# Shaping a minibinder against a DUF503 protein

Our target was a DUF503 domain-containing protein from Actinomycetota. The site lay mostly across its β-strands, where small and hydrophobic side chains were bordered by charged ones.

The target sequence: MSAGYVGILTVELHFPEAGSLKGKRKYVKSAKAQLQQRFGASVAEVDHHELWQRSRLTLSCVARDHRELLQLLDGAERYLAGQEFELAGVEREIVSLDDSL

The starting minibinder, 94 residues long: SIIKKAVIKILVELNFIAKTEKSLRKLLKDGAKLLLRKNKKKELTKEEIKEIKRIYKKAEKAKNLEELEEVKIDFMELLLRIYARVKERIRARQ

Predicted structure:
């Protein structure tokens, strides 16, 4: 297996226009689907499940090429920053994989 | 953390390796077992252990590749939740 990289992005989302938990969950479901579809990401809500106006998501992308991985992570951030909800925080971790995998 | 490393390893393998029914089933079952074996310092919660065992059973009972892909999606989400919780626990200890 060629060398590769895992990028993990944890994001804080704020939904100032959400008027219910159901309304927030619709935003989260849509964001998860788009991140999966556009960037091949695996996505989970990892905190704030019961808050109407906040969510924390963790997502992962994998690529063999470091530049490609950065483009995927940057694309995910740009997508989230362009939505009706607020991207309030971003944390990134990149793990380089050895060829022996 | 031992669990964090195991999560990363499984995420990589699920993304690069498992293309057939046989290989995906094996990888899902082996990944679940790996997490349970690496939990000697009790980094996993009781609910997480229950969910990991559920993944193992779903992978074992899946009838075809399509069902295994659904289990894969569920497992990857669980892995990310475990990763995030373990990372926050480590940060809180610092």
């Amino acid at each position: 297996m060629s060398a590769g990289y895992v990028g993990i992005l944890t994001v804080e989302l704020h939904f100032p226009e959400a008027g219910s938990l159901k309304g927030k969950r619709k935003y989260v479901k849509s964001a998860k689907a788009q991140l999966q579809q556009r960037f091949g990401a695996s996505v989970a809500e990892v905190d704030h499940h019961e808050l109407w106006q906040r969510s924390r998501l963790t997502l992962s992308c994998v690529a063999r090429d470091h530049r490609e991985l950065l483009q995927l992570l940057d694309g995910a951030e740009r997508y989230l920053a362009g939505q009706e909800f607020e991207l309030a925080g971003v944390e990134r971790e990149i793990v380089s994989l050895d060829d022996s995998l | 953390s031992i669990i964090k490393k195991a999560v990363i390893k499984i995420l990589v393998e699920l993304n690069f390796i498992a293309k057939t029914e046989k290989s995906l089933r094996k990888l899902l079952k082996d990944g679940a077992k790996l997490l349970l074996r690496k939990n000697k310092k009790k980094e996993l919660t009781k609910e997480e252990i229950k969910e990991i065992k559920r993944i193992y059973k779903k992978a074992e009972k899946a009838k075809n590749l399509e069902e295994l892909e659904e289990v894969k999606i569920d497992f990857m989400e669980l892995l990310l939740r475990i990763y995030a919780r373990v990372k926050e626990r480590i940060r809180a200890r610092q």

The binder faced the site with helices 1 and 4. Every complex here was modeled and every outcome predicted, with nothing measured. Each step mutated the best design so far, the incumbent.

## 1. K4→L and E77→K

In helix 1, K4 formed a salt bridge with target E93. In helix 4, E77 paired with target K32 and rested against A44. With both mutations, predicted binding fell sharply, and we kept the starting design.

The binder shifted to another pose, with L4 against target L101 and K77 grazing target T58. Losing the salt bridges, and bringing a positive charge toward target K32, probably disfavored the original arrangement.

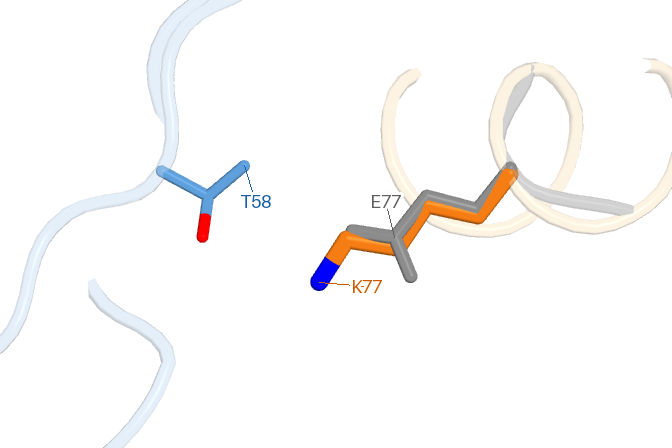
E77→K near target T58, with the old binder laid onto the new pose, the old side chain gray, the new orange and the target blue. Dashes in these pictures mark polar contacts in a single prediction; a bond that most other predictions lack is treated as absent in the text.

## 2. L80→S and K87→Y

Both positions lay in helix 4: L80 sat on target S42, V43, A44 and T58, while K87 bridged to target E91 and E93. Once these mutations were introduced, the binder became far weaker in the prediction.

The variant could not be placed confidently. Giving up both hydrophobic packing and charge pairing likely left too little to hold it.

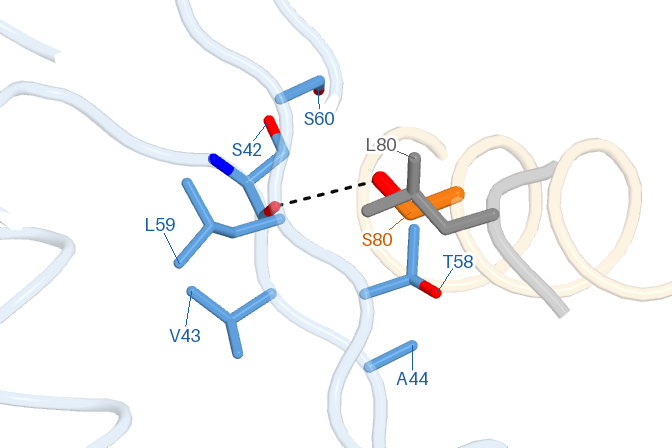
L80→S with target S42, V43, A44 and T58.

## 3. I8→V and R81→I

The binder's I8, in helix 1, only brushed the target's I8 and V95. R81, in helix 4, skimmed target A44, E45 and V46. This variant was predicted to bind more tightly, and it became the incumbent.

V8 now settled against target V6 and V95, and I81 against target A44. Compact hydrophobic side chains may have fitted the strands better, though neither mutation was tested separately.

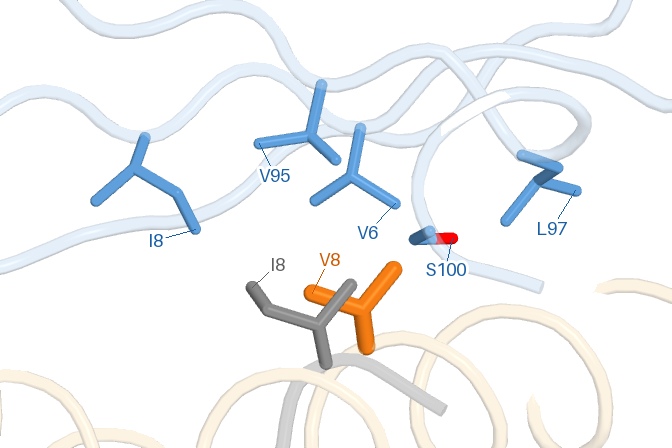
Binder I8→V with target V6, I8 and V95.

## 4. E77→Y and A84→K

E77 held its salt bridge to target K32, and A84, further along helix 4, lay against target V46. What happened to computed binding was a steep drop.

No reliable pose emerged. Tyrosine could not supply the negative charge, and lysine may have been too long for alanine's space.

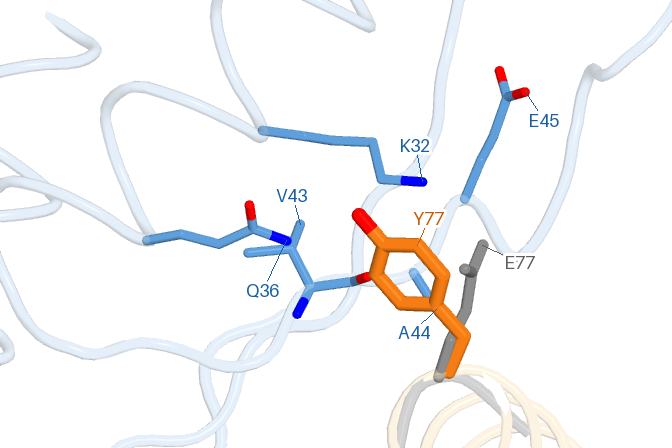
E77→Y, laid onto the earlier design's pose, with target K32, Q36 and A44.

## 5. E77→D and L80→F

E77 reached target K32, while L80 covered target S42 through A44, T58 and L59. With these mutations in place, the modeled binder became much weaker.

D77 kept target A44 but lost the salt bridge, and F80 traded target L59 for S60. In helix 1, F16 left target A63 and R64. Aspartate was probably too short, and the larger ring may have shifted the binder.

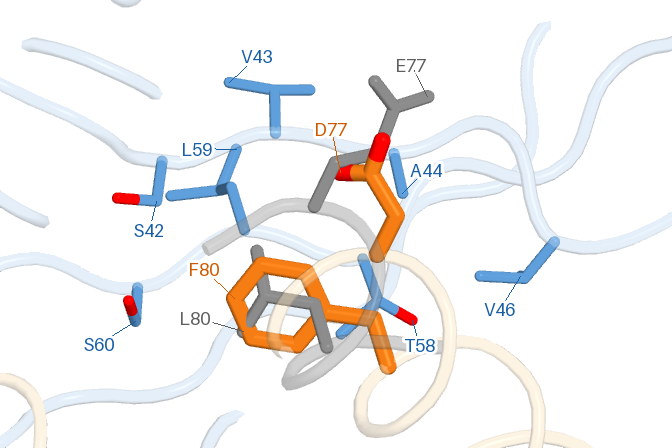
L80→F and E77→D with target S42, A44, T58 and S60.

## 6. L80→A

Here only L80 changed, at its seat between the target strands carrying V43 and T58. Taken alone, the alanine variant was expected to bind far less tightly than the incumbent.

It had no dependable pose. A methyl group presumably could not fill the space leucine had occupied, suggesting that this position anchored the interface.

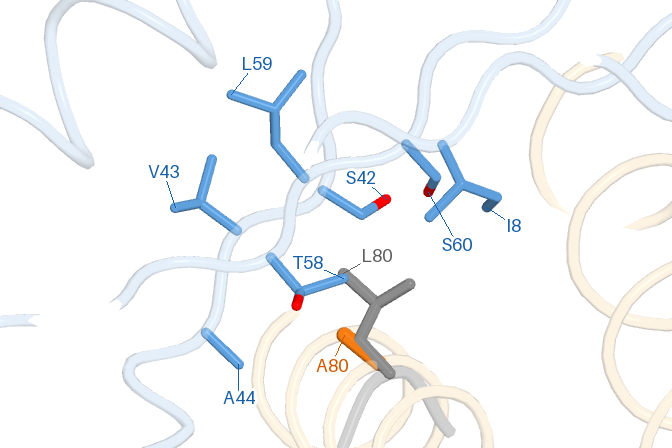
L80→A with target V43, A44, T58 and L59.

## 7. V8→L and E77→D

V8 touched target V6 and V95, and E77 paired with target K32. Predicted binding went down a long way.

L8 added contact with target I8, but D77 merely grazed target V43 and A44, and I81 came off target A44. The missing salt bridge was again a likely cause, though leucine may have contributed.

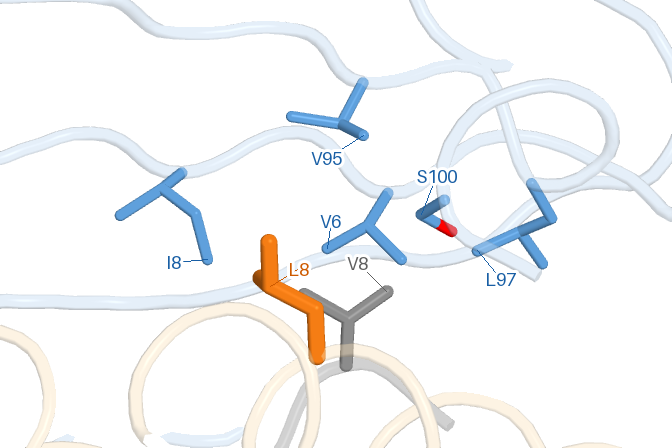
V8→L with target V6, I8 and V95.

## 8. R91→K

Near the end of helix 4, R91 formed a salt bridge with target E91. Once lysine was introduced, the binder was predicted to be neither appreciably tighter nor weaker, so the incumbent stayed.

K91 hardly reached target E91, while V8 picked up target L97. This peripheral salt bridge seemed to contribute little.

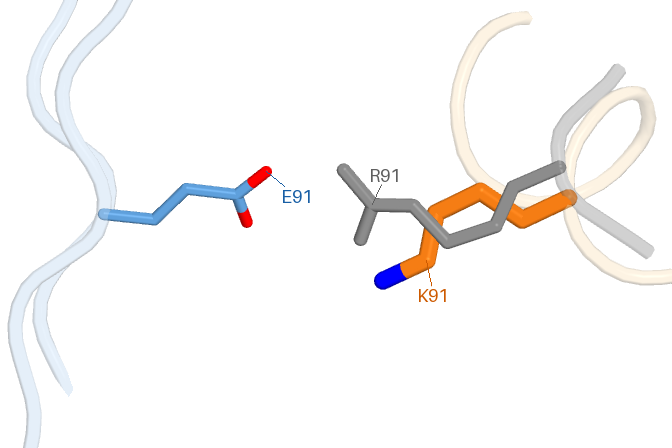
R91→K with target E91.

## 9. L11→F and V12→M

In helix 1, L11 lightly touched target S60 and V62, and V12 leaned on target L97. The models suggested this variant might well bind as tightly as the incumbent, and it was not carried forward.

F11 met target V6 and S60, and M12 spread over target G4, Y5, V6 and L97. However, V8 lost target V6, perhaps offsetting those gains.

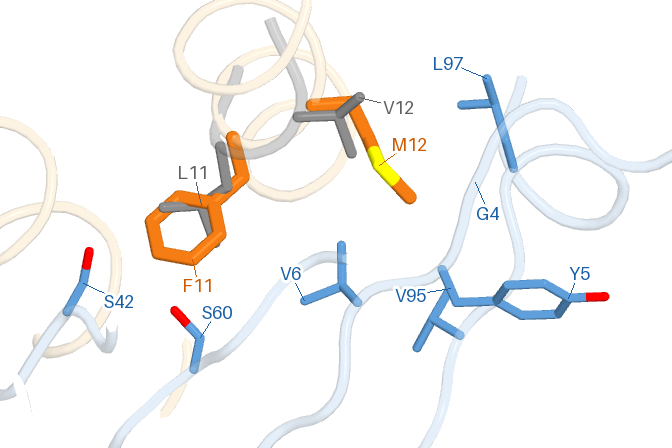
V12→M and L11→F with target G4, V6, S60 and L97.

## 10. E77→V and E88→Q

E77 engaged target K32 and A44, whereas E88, also in helix 4, had no lasting target contact. With these mutations, computed binding dropped heavily.

V77 only skimmed target V43 and A44, and Q88 brushed target R56. Losing the charge pair with target K32 was the simplest explanation.

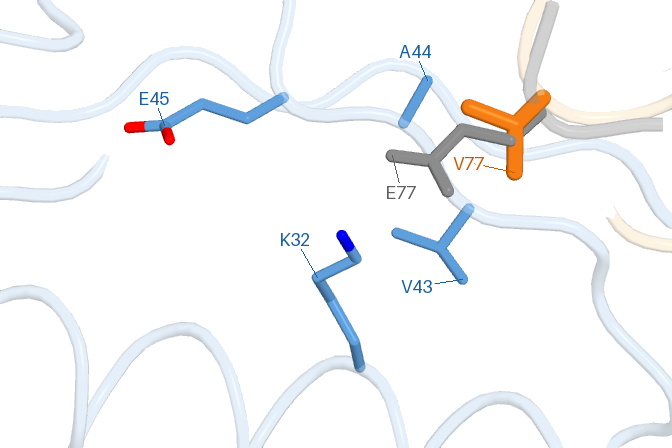
E77→V with target K32, V43 and A44.

## 11. V12→F

V12 rested on target L97. Once phenylalanine replaced it, the design became a tighter binder in the prediction and took over as incumbent.

F12 kept target L97 and extended to G4 and V6, while K87 gained packing against target E93. Glycine has no side chain, so target G4 plausibly left room for a broad ring. Flexible methionine had reached the same patch, alongside L11→F, without a predicted benefit.

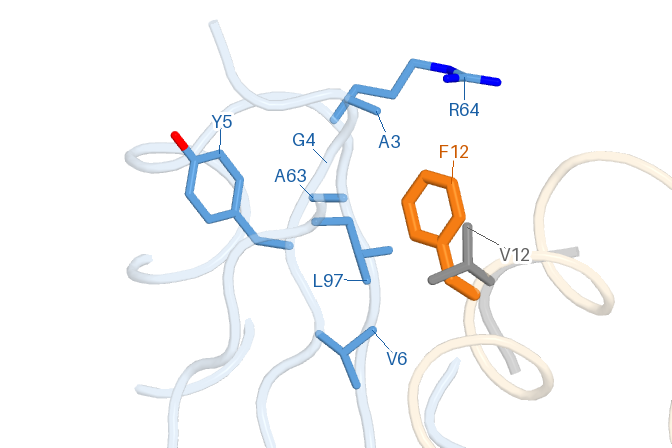
V12→F with target G4, V6 and L97.

## 12. F16→V and L80→I

F16 lay across target V62, A63 and R64, and L80 occupied its patch around target T58. This variant was expected to bind about as tightly as the incumbent, which we retained.

V16 made only glancing contact with target V62 and R64, while I80 sat on target S42, A44, T58 and S60. Isoleucine apparently supplied enough aliphatic bulk, and the ring at position 16 seemed dispensable here.

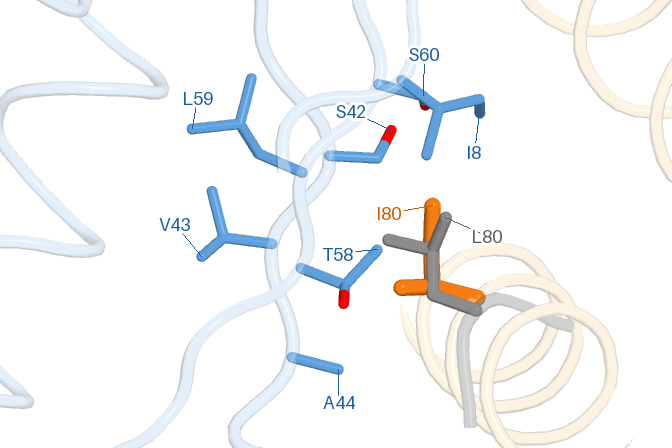
L80→I with target S42, A44, T58 and S60.

## 13. L11→P

L11 had just a light hold on target S60 and V62. With proline there, predicted binding went down.

P11 grazed target V62, F12 exchanged target V6 for A3, and Y83 and K87 lost their packing against target E93. Proline lacks the backbone hydrogen that a helix uses for bonding, so a distortion may have spread across the interface.

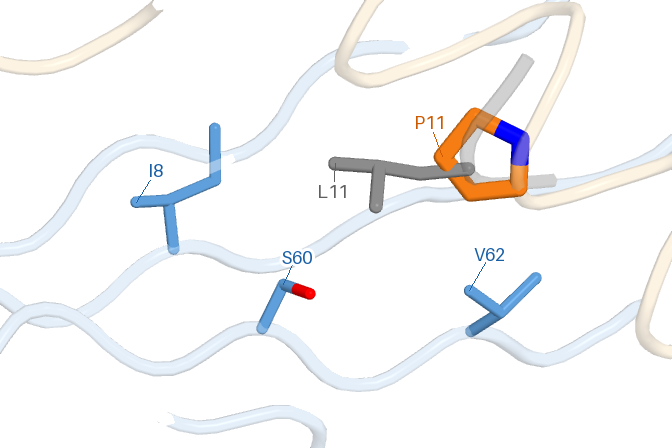
L11→P with target I8, S60 and V62.

## 14. L27→A and M76→S

L27, in helix 2, made no consistent target contact, and M76, in helix 4, pressed on target S42. With both shortened, the modeled binder became tighter, giving us a new incumbent.

A27 remained out of contact, and S76 scarcely touched target S42. The contacts did not explain the gain, and neither mutation could be credited alone.

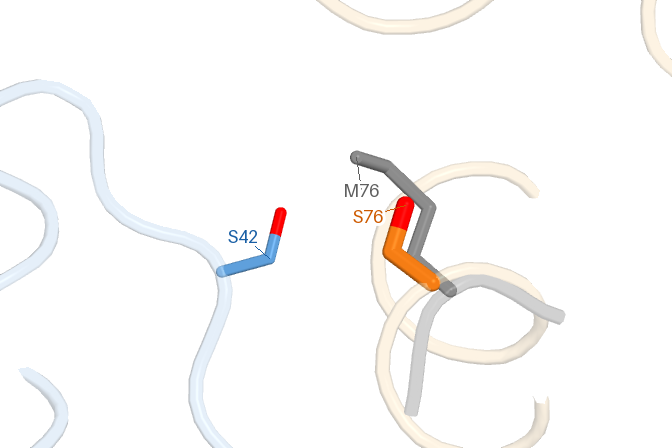
M76→S with target S42.

## 15. F12→I and Y83→L

F12 now covered target G4, V6, V62 and L97. In helix 4, Y83 lay against target I8 and E93, hydrogen-bonding to the latter. This variant was predicted to bind less tightly than the incumbent.

I12 kept the same partners, but L83 retained only target I8, and K87 lost its packing on target E93. The missing tyrosine hydroxyl was a plausible cause, although the smaller residue at position 12 may also have mattered.

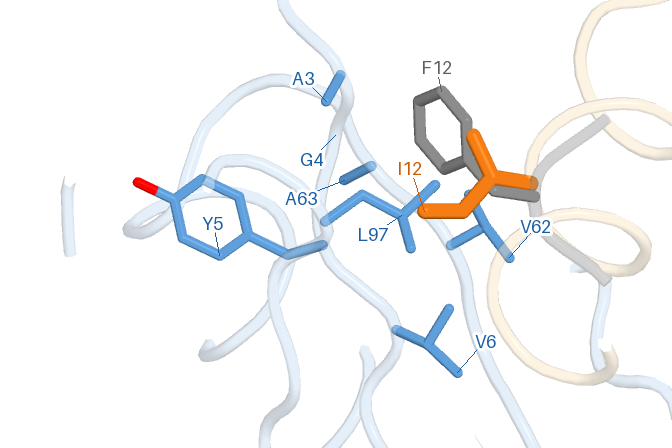
F12→I with target G4, V6, V62 and L97.

## 16. L11→F and E77→Q

L11 brushed target S60 and V62, and E77 still paired with target K32. What happened to predicted binding was a large decline.

F11 settled on target S60, F12 slipped off target V6, and Q77 kept target A44 without the salt bridge. Glutamine has glutamate's length, and L11→F had been tolerated in step 9, so suspicion fell on the lost charge.

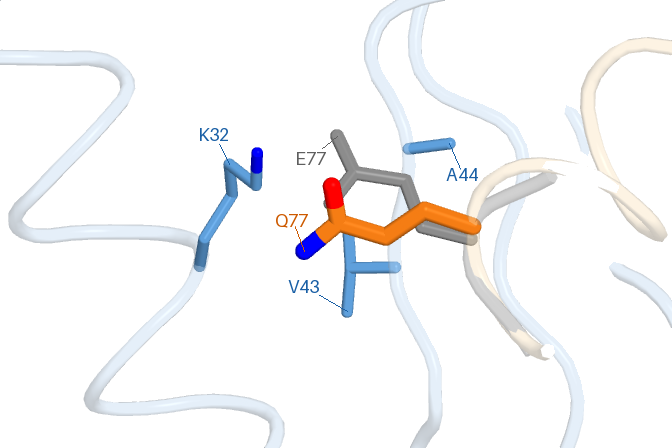
E77→Q with target K32, V43 and A44.

## What the predictions favored

The best design came from step 14. It carried I8→V, V12→F, L27→A, M76→S and R81→I, and was predicted to bind far better than the start.

Its sequence: SIIKKAVVKILFELNFIAKTEKSLRKALKDGAKLLLRKNKKKELTKEEIKEIKRIYKKAEKAKNLEELEEVKIDFSELLLIIYARVKERIRARQ

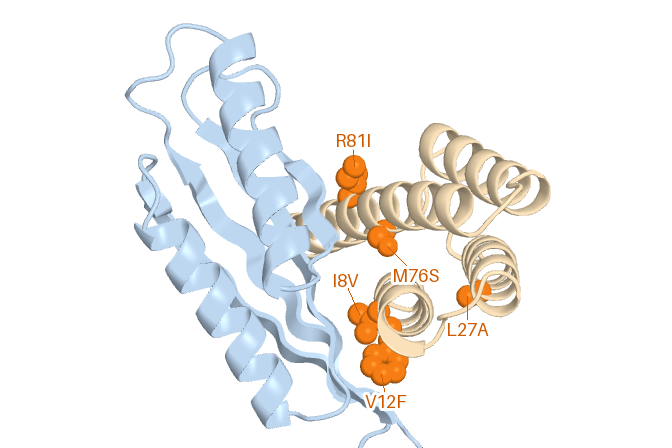
The final complex, with the target pale blue, the binder pale orange and side chains that differ from the start as orange spheres.

On binder helix 4, the predictions favored a leucine-sized aliphatic side chain at position 80 and glutamate at 77, with the charge and reach to meet target K32. Every replacement of E77 fared far worse, although each came with another mutation. The favored helix also had hydrophobic I81 and small A84, with Y83 and K87 facing the target's acidic edge.

On helix 1, the models preferred compact valine at 8 and an aromatic ring at 12, over target G4, V6 and L97. Binder positions 16 and 91 appeared more forgiving, and 76 did not need bulk.

The predictions argued against shrinking position 80 or putting proline at 11 and, less directly, against a ring at 80, a long side chain at 84, or giving up the polar contacts of E77 and Y83.